# Designing a minibinder against microsporidian cytosine deaminase FCY1

The starting design was a helical minibinder of 90 residues that could not be placed reliably on its target, the cytosine deaminase FCY1 from Microsporidia. All structures were computed, and each outcome came from comparing predicted interfaces rather than from measurement.

Target sequence: MTSNDVKYYMKEAINEAKKALIVDEVPVGCVFVRNGNIISKSHNLTNKLNDPLAHAEIVGIRSACCKNCDVYLTCEPCVMCFGVLKRLNCTIYFGCFNPIFGCSLVETSDNVFLDNQECVDLLKLFYKNENSNAPIEKRKIKTKR

Starting design: DPVLEEHLEILHEVMKVMQLYSEEELLEFREKARERLKKGEDPVEAFEEAAEEADVKEAAAWFLLAYAVASTNYEIVRKMKEKFLKKLAQ

The two are predicted to dock like this:
């Protein structure tokens, strides 16, 4: 996989995150890739589906067989979703950290941090739009990830 | 894959339990558990004690199960599934 391919797939995940933002979901996007083909694109739907498990990566897994994929996430998976991704033998690429429930609680040396400022900016924009109706702590912490 | 479906059901139950507690409570639980694990405590004890201190006792078994799956420690997965099933029978 080339550096240009990685940038392309992360951009596709960011496009999914933007779709989530438009419908007032936490702006996290996910793309699963196998053999150079995108097999699933998804974003956070926890509010729309009234399902706390409907994180971007889980929505993607439910829509296609994602075994042995590279997965591109705009935000670090939570520890629980990381377990599912590892069982599927996925290689995980991510754009920004998840400080509350990120998978750093367990060994994550195989994960690839892409350090993408646009991923950070999308989250900041979402929590800024909530600032008038939420406690300051919640504005700094992703409440639905 | 029936094993994958079982893990997704476990994660679904964990996510439902997370909704019972505030982000502050769950963050406190995680940090206490992380500190104990870094000190080399047994994971079962670490999660159970951290959950007690953070007053999130119902979460301990489910988070330990998720931790065990993520770390590929299937002996802990087996132990926690057995313990959890006994509590449901009560």
């Amino acid at each position: 996989m080339t550096s240009n391919d990685v940038k392309y797939y992360m951009k596709e995940a960011i496009n999914e995150a933007k779709k989530a933002l438009i419908v007032d979901e936490v702006p996290v996007g996910c793309v699963f890739v196998r053999n150079g083909n995108i097999i699933s694109k998804s974003h956070n739907l926890t509010n729309k589906l009234n399902d706390p498990l409907a994180h971007a990566e889980i929505v993607g897994i439910r829509s296609a067989c994602c075994k042995n994929c590279d997965v591109y996430l705009t935000c670090e998976p939570c520890v629980m979703c990381f377990g599912v991704l590892k069982r599927l033998n996925c290689t995980i690429y991510f754009g920004c950290f998840n400080p509350i429930f990120g998978c750093s609680l367990v060994e994550t040396s195989d994960n690839v941090f892409l350090d993408n400022q646009e991923c950070v900016d999308l989250l900041k924009l979402f929590y800024k739009n909530e600032n008038s109706n939420a406690p300051i702590e919640k504005r700094k912490i992703k409440t639905k990830r | 894959d029936p094993v994958l479906e079982e893990h997704l059901e476990i994660l679904h139950e964990v996510m439902k339990v997370m909704q019972l507690y505030s982000e502050e409570e769950l963050l406190e639980f995680r940090e206490k558990a992380r500190e104990r694990l870094k000190k080399g405590e047994d994971p079962v004890e670490a999660f159970e004690e951290a959950a007690e201190e953070a007053d999130v006792k119902e979460a301990a078994a489910w988070f330990l199960l998720a931790y065990a799956v993520a770390s590929t420690n299937y002996e802990i997965v087996r132990k926690m599934k057995e313990k959890f099933l006994k509590k449901l029978a009560q």

Each mutant was built from, and compared with, the best design so far, called the incumbent. Residues belong to the binder unless marked as the target's.

## Helices 1 and 5

The first mutant, p.His12Ser with p.Tyr74Asp, was a better predicted binder than the start and became the incumbent. It took up a defined pose, with Ser12 in helix 1 against target Leu53 and Asp74 in helix 5 forming a salt bridge to target Arg87. That charge pairing plausibly helped locate the binder, although neither change was tested alone.

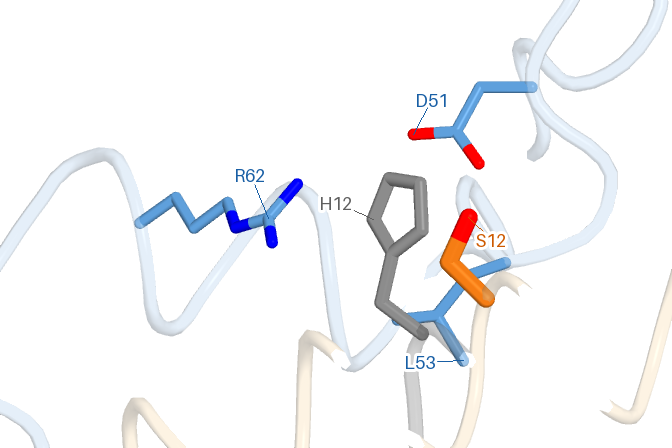
The p.His12Ser change near target Asp51, Leu53 and Arg62, with the old side chain gray, the new one orange and target residues blue. These views use one predicted model apiece and draw its polar contacts as dashes; the discussion ignores those that don't recur across predictions.

## Helices 1 to 4

Together, p.Met15Tyr, p.Arg30Tyr and p.Leu64Phe were predicted to weaken binding greatly. Met15 had rested on target Pro52, Leu53 and Met80, and Leu64 in helix 4 on target Val79. Arg30 in helix 2 had hydrogen-bonded to target Ser104 and the backbone of target Pro99 and Gly102, while lying against target Ile100 and Leu105. No reliable pose remained, perhaps because the rings crowded these sites or tyrosine could not reproduce arginine's bonds.

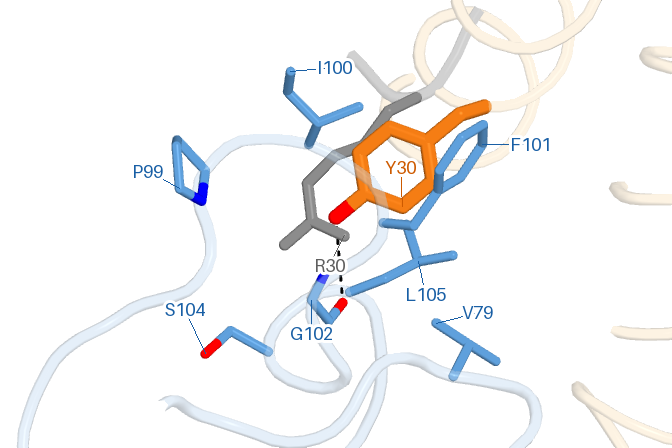
The p.Arg30Tyr change beside target Pro99, Ile100, Gly102, Ser104 and Leu105.

Predicted binding was essentially unchanged by p.Pro2Glu and p.Val44Ile, so the incumbent stayed. These positions, in helices 1 and 3, made no persistent contact with the target before or after.

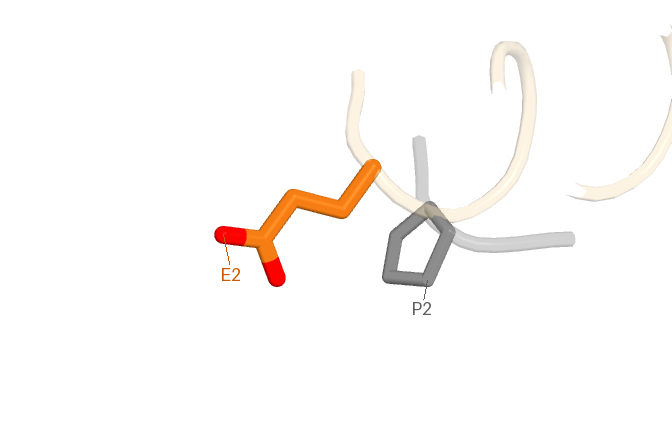
The p.Pro2Glu change, with no target residue near enough to draw.

Pairing p.Asp55Tyr with p.Phe63Glu gave a much poorer predicted binder with no dependable placement. Asp55, in a loop, had lacked steady target contact, and Phe63 in helix 4 had only grazed target Met80. These contacts explained little, though exchanging an aromatic ring for a charge may have disturbed the binder's own packing.

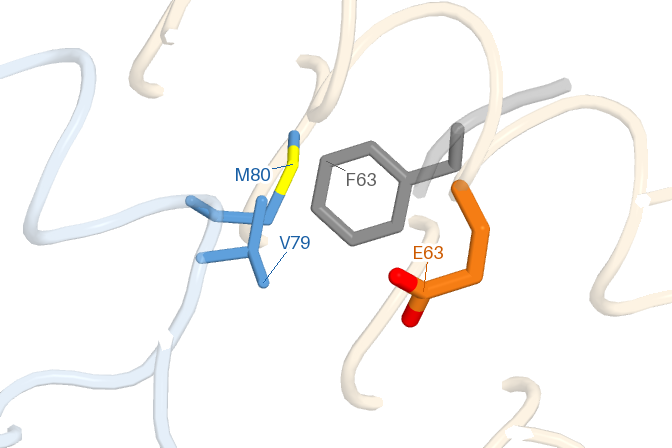
The p.Phe63Glu change near target Val79 and Met80.

## Helix 2 and the target loop around Ile100

The changes p.Gln19Ile, p.Leu26Tyr and p.Arg30His were predicted to weaken binding sharply. Gln19 had touched target Pro52, and Leu26 target Phe101, but the mutant's pose was uncertain. Histidine may have been too short for Arg30's hydrogen bonds to the target loop, or tyrosine too bulky at position 26.

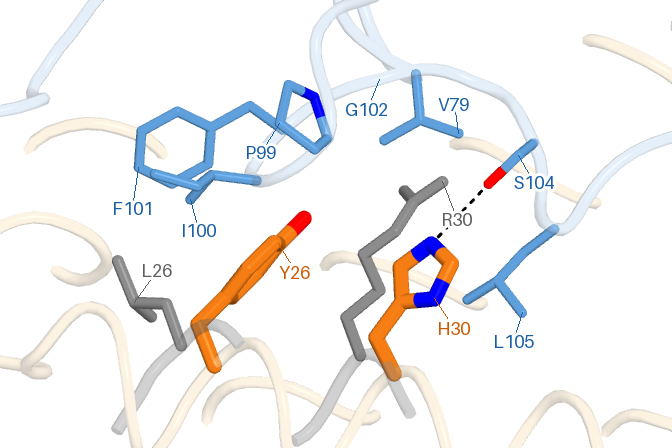
The p.Arg30His and p.Leu26Tyr changes beside target Pro99, Ile100, Phe101 and Leu105.

A mutant carrying p.Glu23Met and p.Asp74Leu was a far poorer predicted binder and could not be positioned reliably. Glu23 had lain against target Ile100. Leucine could not keep Asp74's salt bridge to target Arg87, a plausible cause that was not isolated.

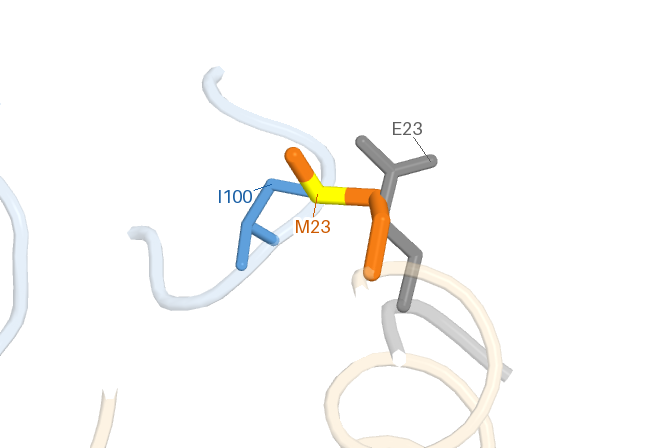
The p.Glu23Met change next to target Ile100.

Combining p.Leu20Met, p.Glu23Arg and p.Arg30Pro was predicted to strengthen binding greatly, and all three entered the incumbent. Position 20 still had no steady target contact. Arg23 lay against target Tyr127, whereas glutamate had met target Ile100. Pro30 gave up arginine's hydrogen bonds and rested on target Phe101 and Leu105.

Leu26, Ala61 and Leu65 also gained contacts with target Ile100, Phe101 and Leu105, respectively, while helix 1 lost some with target Pro52 and Leu53. Closer hydrophobic packing around the target loop may have outweighed those losses, but no single change could be credited.

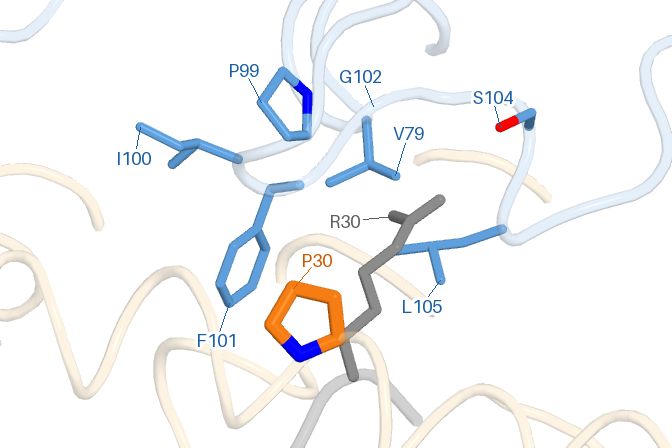
The p.Arg30Pro change beside target Pro99, Ile100, Phe101 and Leu105.

With p.Pro30Arg and p.Ile76Leu, the design became a much poorer predicted binder. Arg30 hydrogen-bonded to the target loop again, and position 76 in helix 5 stayed out of steady contact. However, the pose shifted: Leu8 settled on target Ile58, Arg62 and Val84, while Phe29 and Ala61 left target Phe101 and Leu64 left target Met80. The recovered bonds apparently did not compensate in this arrangement.

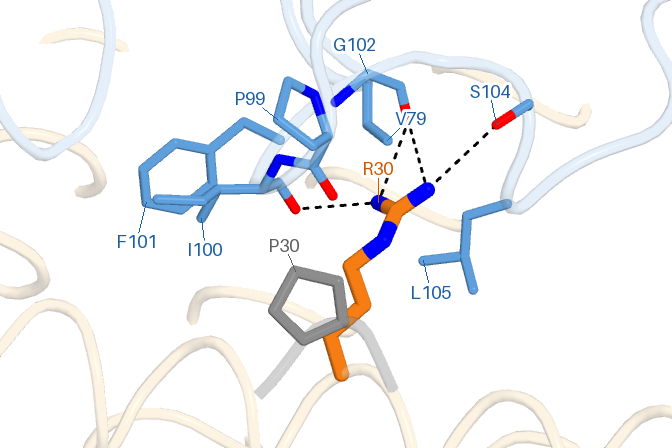
The p.Pro30Arg change near target Pro99, Ile100, Gly102 and Ser104.

## The binder's helices and target Leu53, Met80 and Phe101

The combination of p.Leu8Lys, p.Leu26Tyr and p.Arg34Met was predicted to weaken binding severely and left no clear pose. Leu8 had brushed target Leu53, Ile58, Arg62 and Val84, Leu26 had fitted against target Ile100 and Phe101, and Arg34 had touched target Leu105. Lysine may have been repelled by target Arg62. Both mutants containing Tyr26 lost their pose, suggesting limited room there, though each carried other changes.

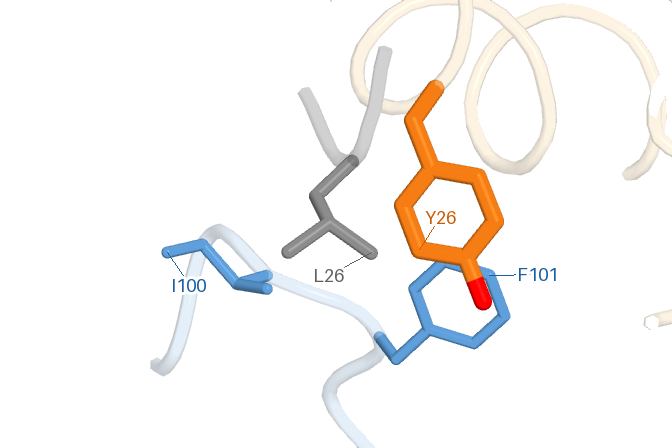
The p.Leu26Tyr change, laid onto the incumbent's pose, with target Ile100 and Phe101.

Introducing p.Leu11Tyr, p.Leu27Arg and p.Ala70Glu produced a far poorer predicted binder. Tyr11 kept leucine's contact with target Met80 and added target Leu53, Ile58 and Cys81, while Tyr67 replaced Met15 against target Met80. Arg27 lost leucine's packing with target Ile100, and Glu70 only skimmed target Lys86, where alanine had made no steady contact. The lost nonpolar packing may have mattered more than tyrosine's wider reach.

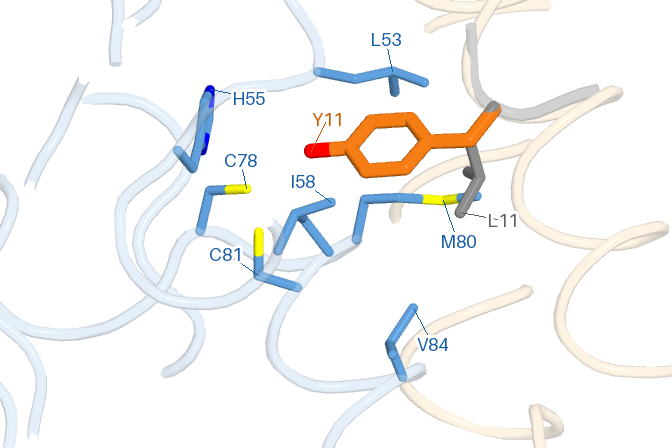
The p.Leu11Tyr change among target Leu53, Ile58, Met80 and Cys81.

The mutant with p.Arg23Glu, p.Ala61Phe and p.Thr72Gly was a much poorer predicted binder, with its placement unresolved. The old residues had contacted target Tyr127, Phe101 and Lys86, respectively. Charge reversal, crowding by phenylalanine or a loop loosened by glycine could each have contributed.

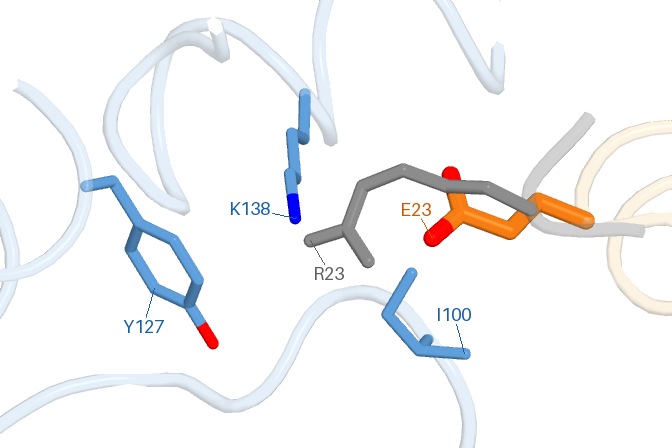
The p.Arg23Glu change near target Ile100, Tyr127 and Lys138.

Together, p.Pro30Arg and p.Ala51Leu were predicted to strengthen binding, and this mutant became the incumbent. Arg30 retained proline's contacts with target Phe101 and Leu105, lay against target Ile100 and hydrogen-bonded to the backbone of target Pro99 and Ile100. Arg23, Leu37 and Leu64 gained target Ile100, Leu105 and Val79, respectively, although Ala61 drew back from target Phe101.

Position 51 in helix 3 had no steady target contact either way. Since Arg30 had fared badly alongside p.Ile76Leu, its bonds may have helped only when the surrounding packing largely held.

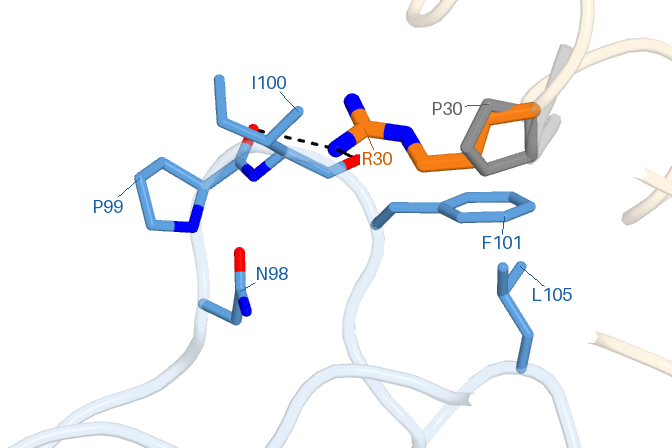
The p.Pro30Arg change beside target Asn98, Pro99, Ile100, Phe101 and Leu105.

## The binder's N terminus and target Arg87

The changes p.Leu4Phe, p.Gln19Asn and p.Ala61Gly made little difference to predicted binding and were not kept. Phe4 settled against target Ile61, Val84, Arg87 and Leu88, a patch leucine had scarcely reached. The shorter Asn19 eased away from target Pro52, and position 61 remained marginal at target Phe101. Asp1 gained a salt bridge to target Arg87 as Val3 and Ser71 lost contact with it, so gains and losses may have cancelled.

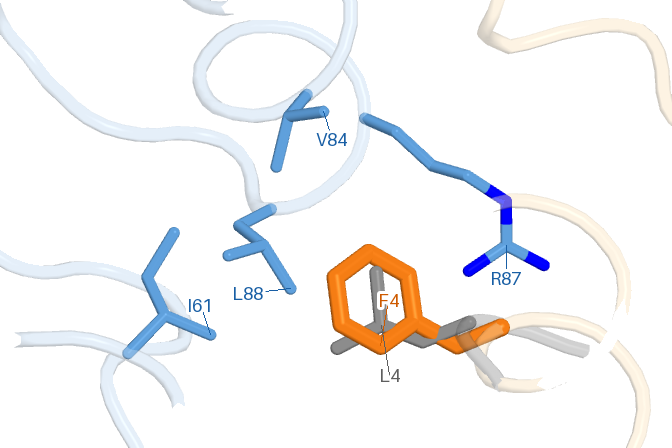
The p.Leu4Phe change beside target Ile61, Val84, Arg87 and Leu88.

Combining p.Val3Pro, p.Arg23Leu and p.Leu51Ala yielded a comparable predicted binder, leaving the incumbent in place. Pro3 met target Arg87 as valine had. Leu23 kept the contact with target Ile100 but shed both a salt bridge to target Glu130 and a like-charge approach to target Arg139, possibly an even trade. Asp1 paired with target Arg87 and Leu4 reached target Leu88, while Ala68 lost its hydrogen bond to target Lys86. Leu51, outside the interface, appeared dispensable in this combination.

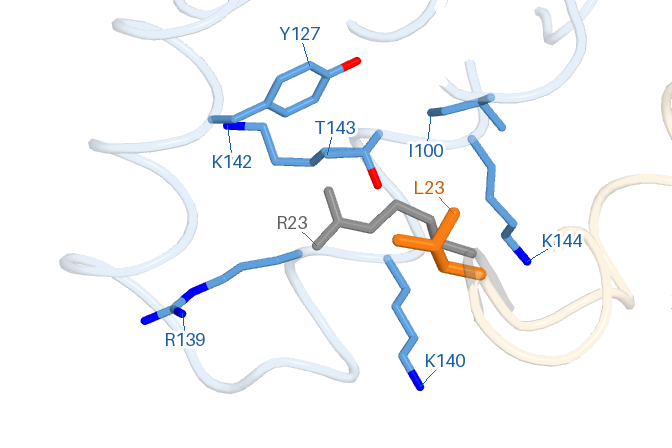
The p.Arg23Leu change near target Ile100, Tyr127 and Arg139.

## The hydrophobic surface at target Phe101 and Met80

The pair p.Phe29Tyr and p.Leu65Tyr was predicted to weaken binding. Tyr65 extended leucine's contacts with target Phe101 and Leu105 to target Val79 and Val106. Yet Tyr29 only grazed target Phe101, which phenylalanine had packed against, and Arg30 lost that contact. The larger, more polar side chains may have loosened the fit around this ring.

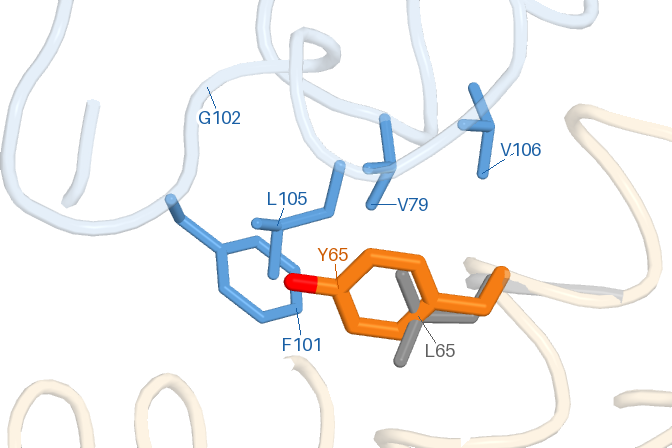
The p.Leu65Tyr change among target Val79, Phe101, Leu105 and Val106.

With p.Leu11Arg and p.Arg30Phe, the design was a far poorer predicted binder. Arg11 still met target Met80, reached target Leu53 and Ile58, and hydrogen-bonded to the backbone of target Leu53. Contacts nearby rearranged, with Met15 and Gln19 leaving target Pro52 and Met15 also leaving target Met80. Phe30 kept target Phe101 and Leu105 but lost target Ile100 and the hydrogen bonds. Either that loss or a charge in a nonpolar patch could have been responsible.

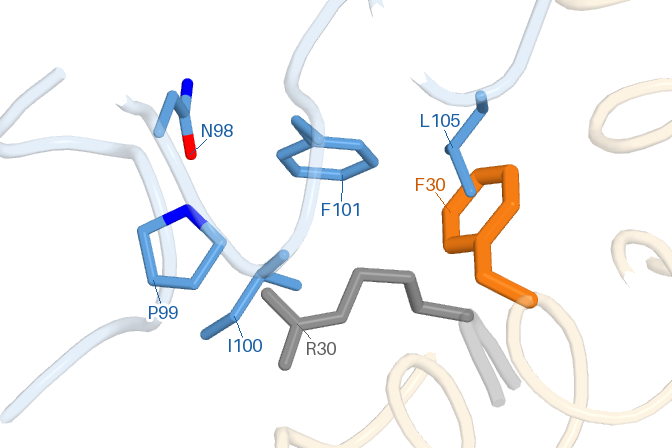
The p.Arg30Phe change beside target Pro99, Ile100, Phe101 and Leu105.

## The whole interface

The best design was the incumbent formed by p.Pro30Arg with p.Ala51Leu, a far better predicted binder than the start, with a confidently modelled interface. It carried p.His12Ser, p.Leu20Met, p.Glu23Arg, p.Ala51Leu and p.Tyr74Asp, while position 30 had returned to its original arginine.

Final design: DPVLEEHLEILSEVMKVMQMYSREELLEFREKARERLKKGEDPVEAFEEALEEADVKEAAAWFLLAYAVASTNDEIVRKMKEKFLKKLAQ

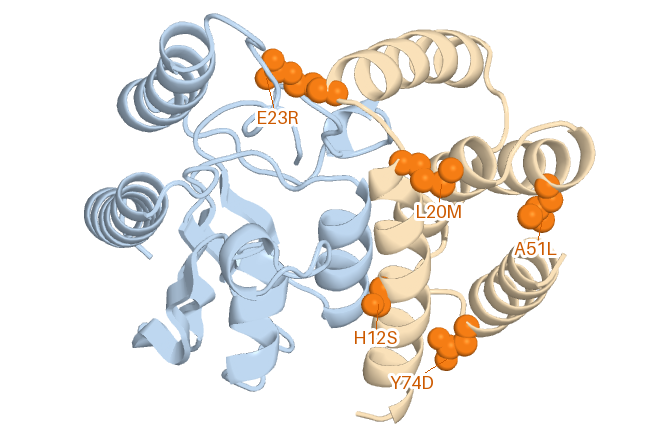
The final complex, with the target pale blue, the binder pale orange and side chains that differ from the start as orange spheres.

The predictions favored nonpolar side chains around target Ile100, Phe101 and Leu105, supplied by Met18, Leu26, Leu27, Phe29, Leu37, Leu64 and Leu65. They also favored aliphatic Leu11 and Met15 against target Met80. At the polar edge, acidic Asp74 paired with target Arg87, and the backbone of Ala68, Val69 and Ser71 hydrogen-bonded to target Lys86 or Arg87. Position 30 suited arginine when the pose held, though proline also served, and position 23 accommodated arginine or leucine.

The predictions argued against tyrosine at positions 11, 15, 26, 29 and 65, aromatic rings at 30, charges replacing Leu8, Leu11, Leu27 or Phe63, and removal of the acid at 74. Each caution rested on combined changes. Overall, preserving the packing across the interface was favored over extending the reach of any one side chain.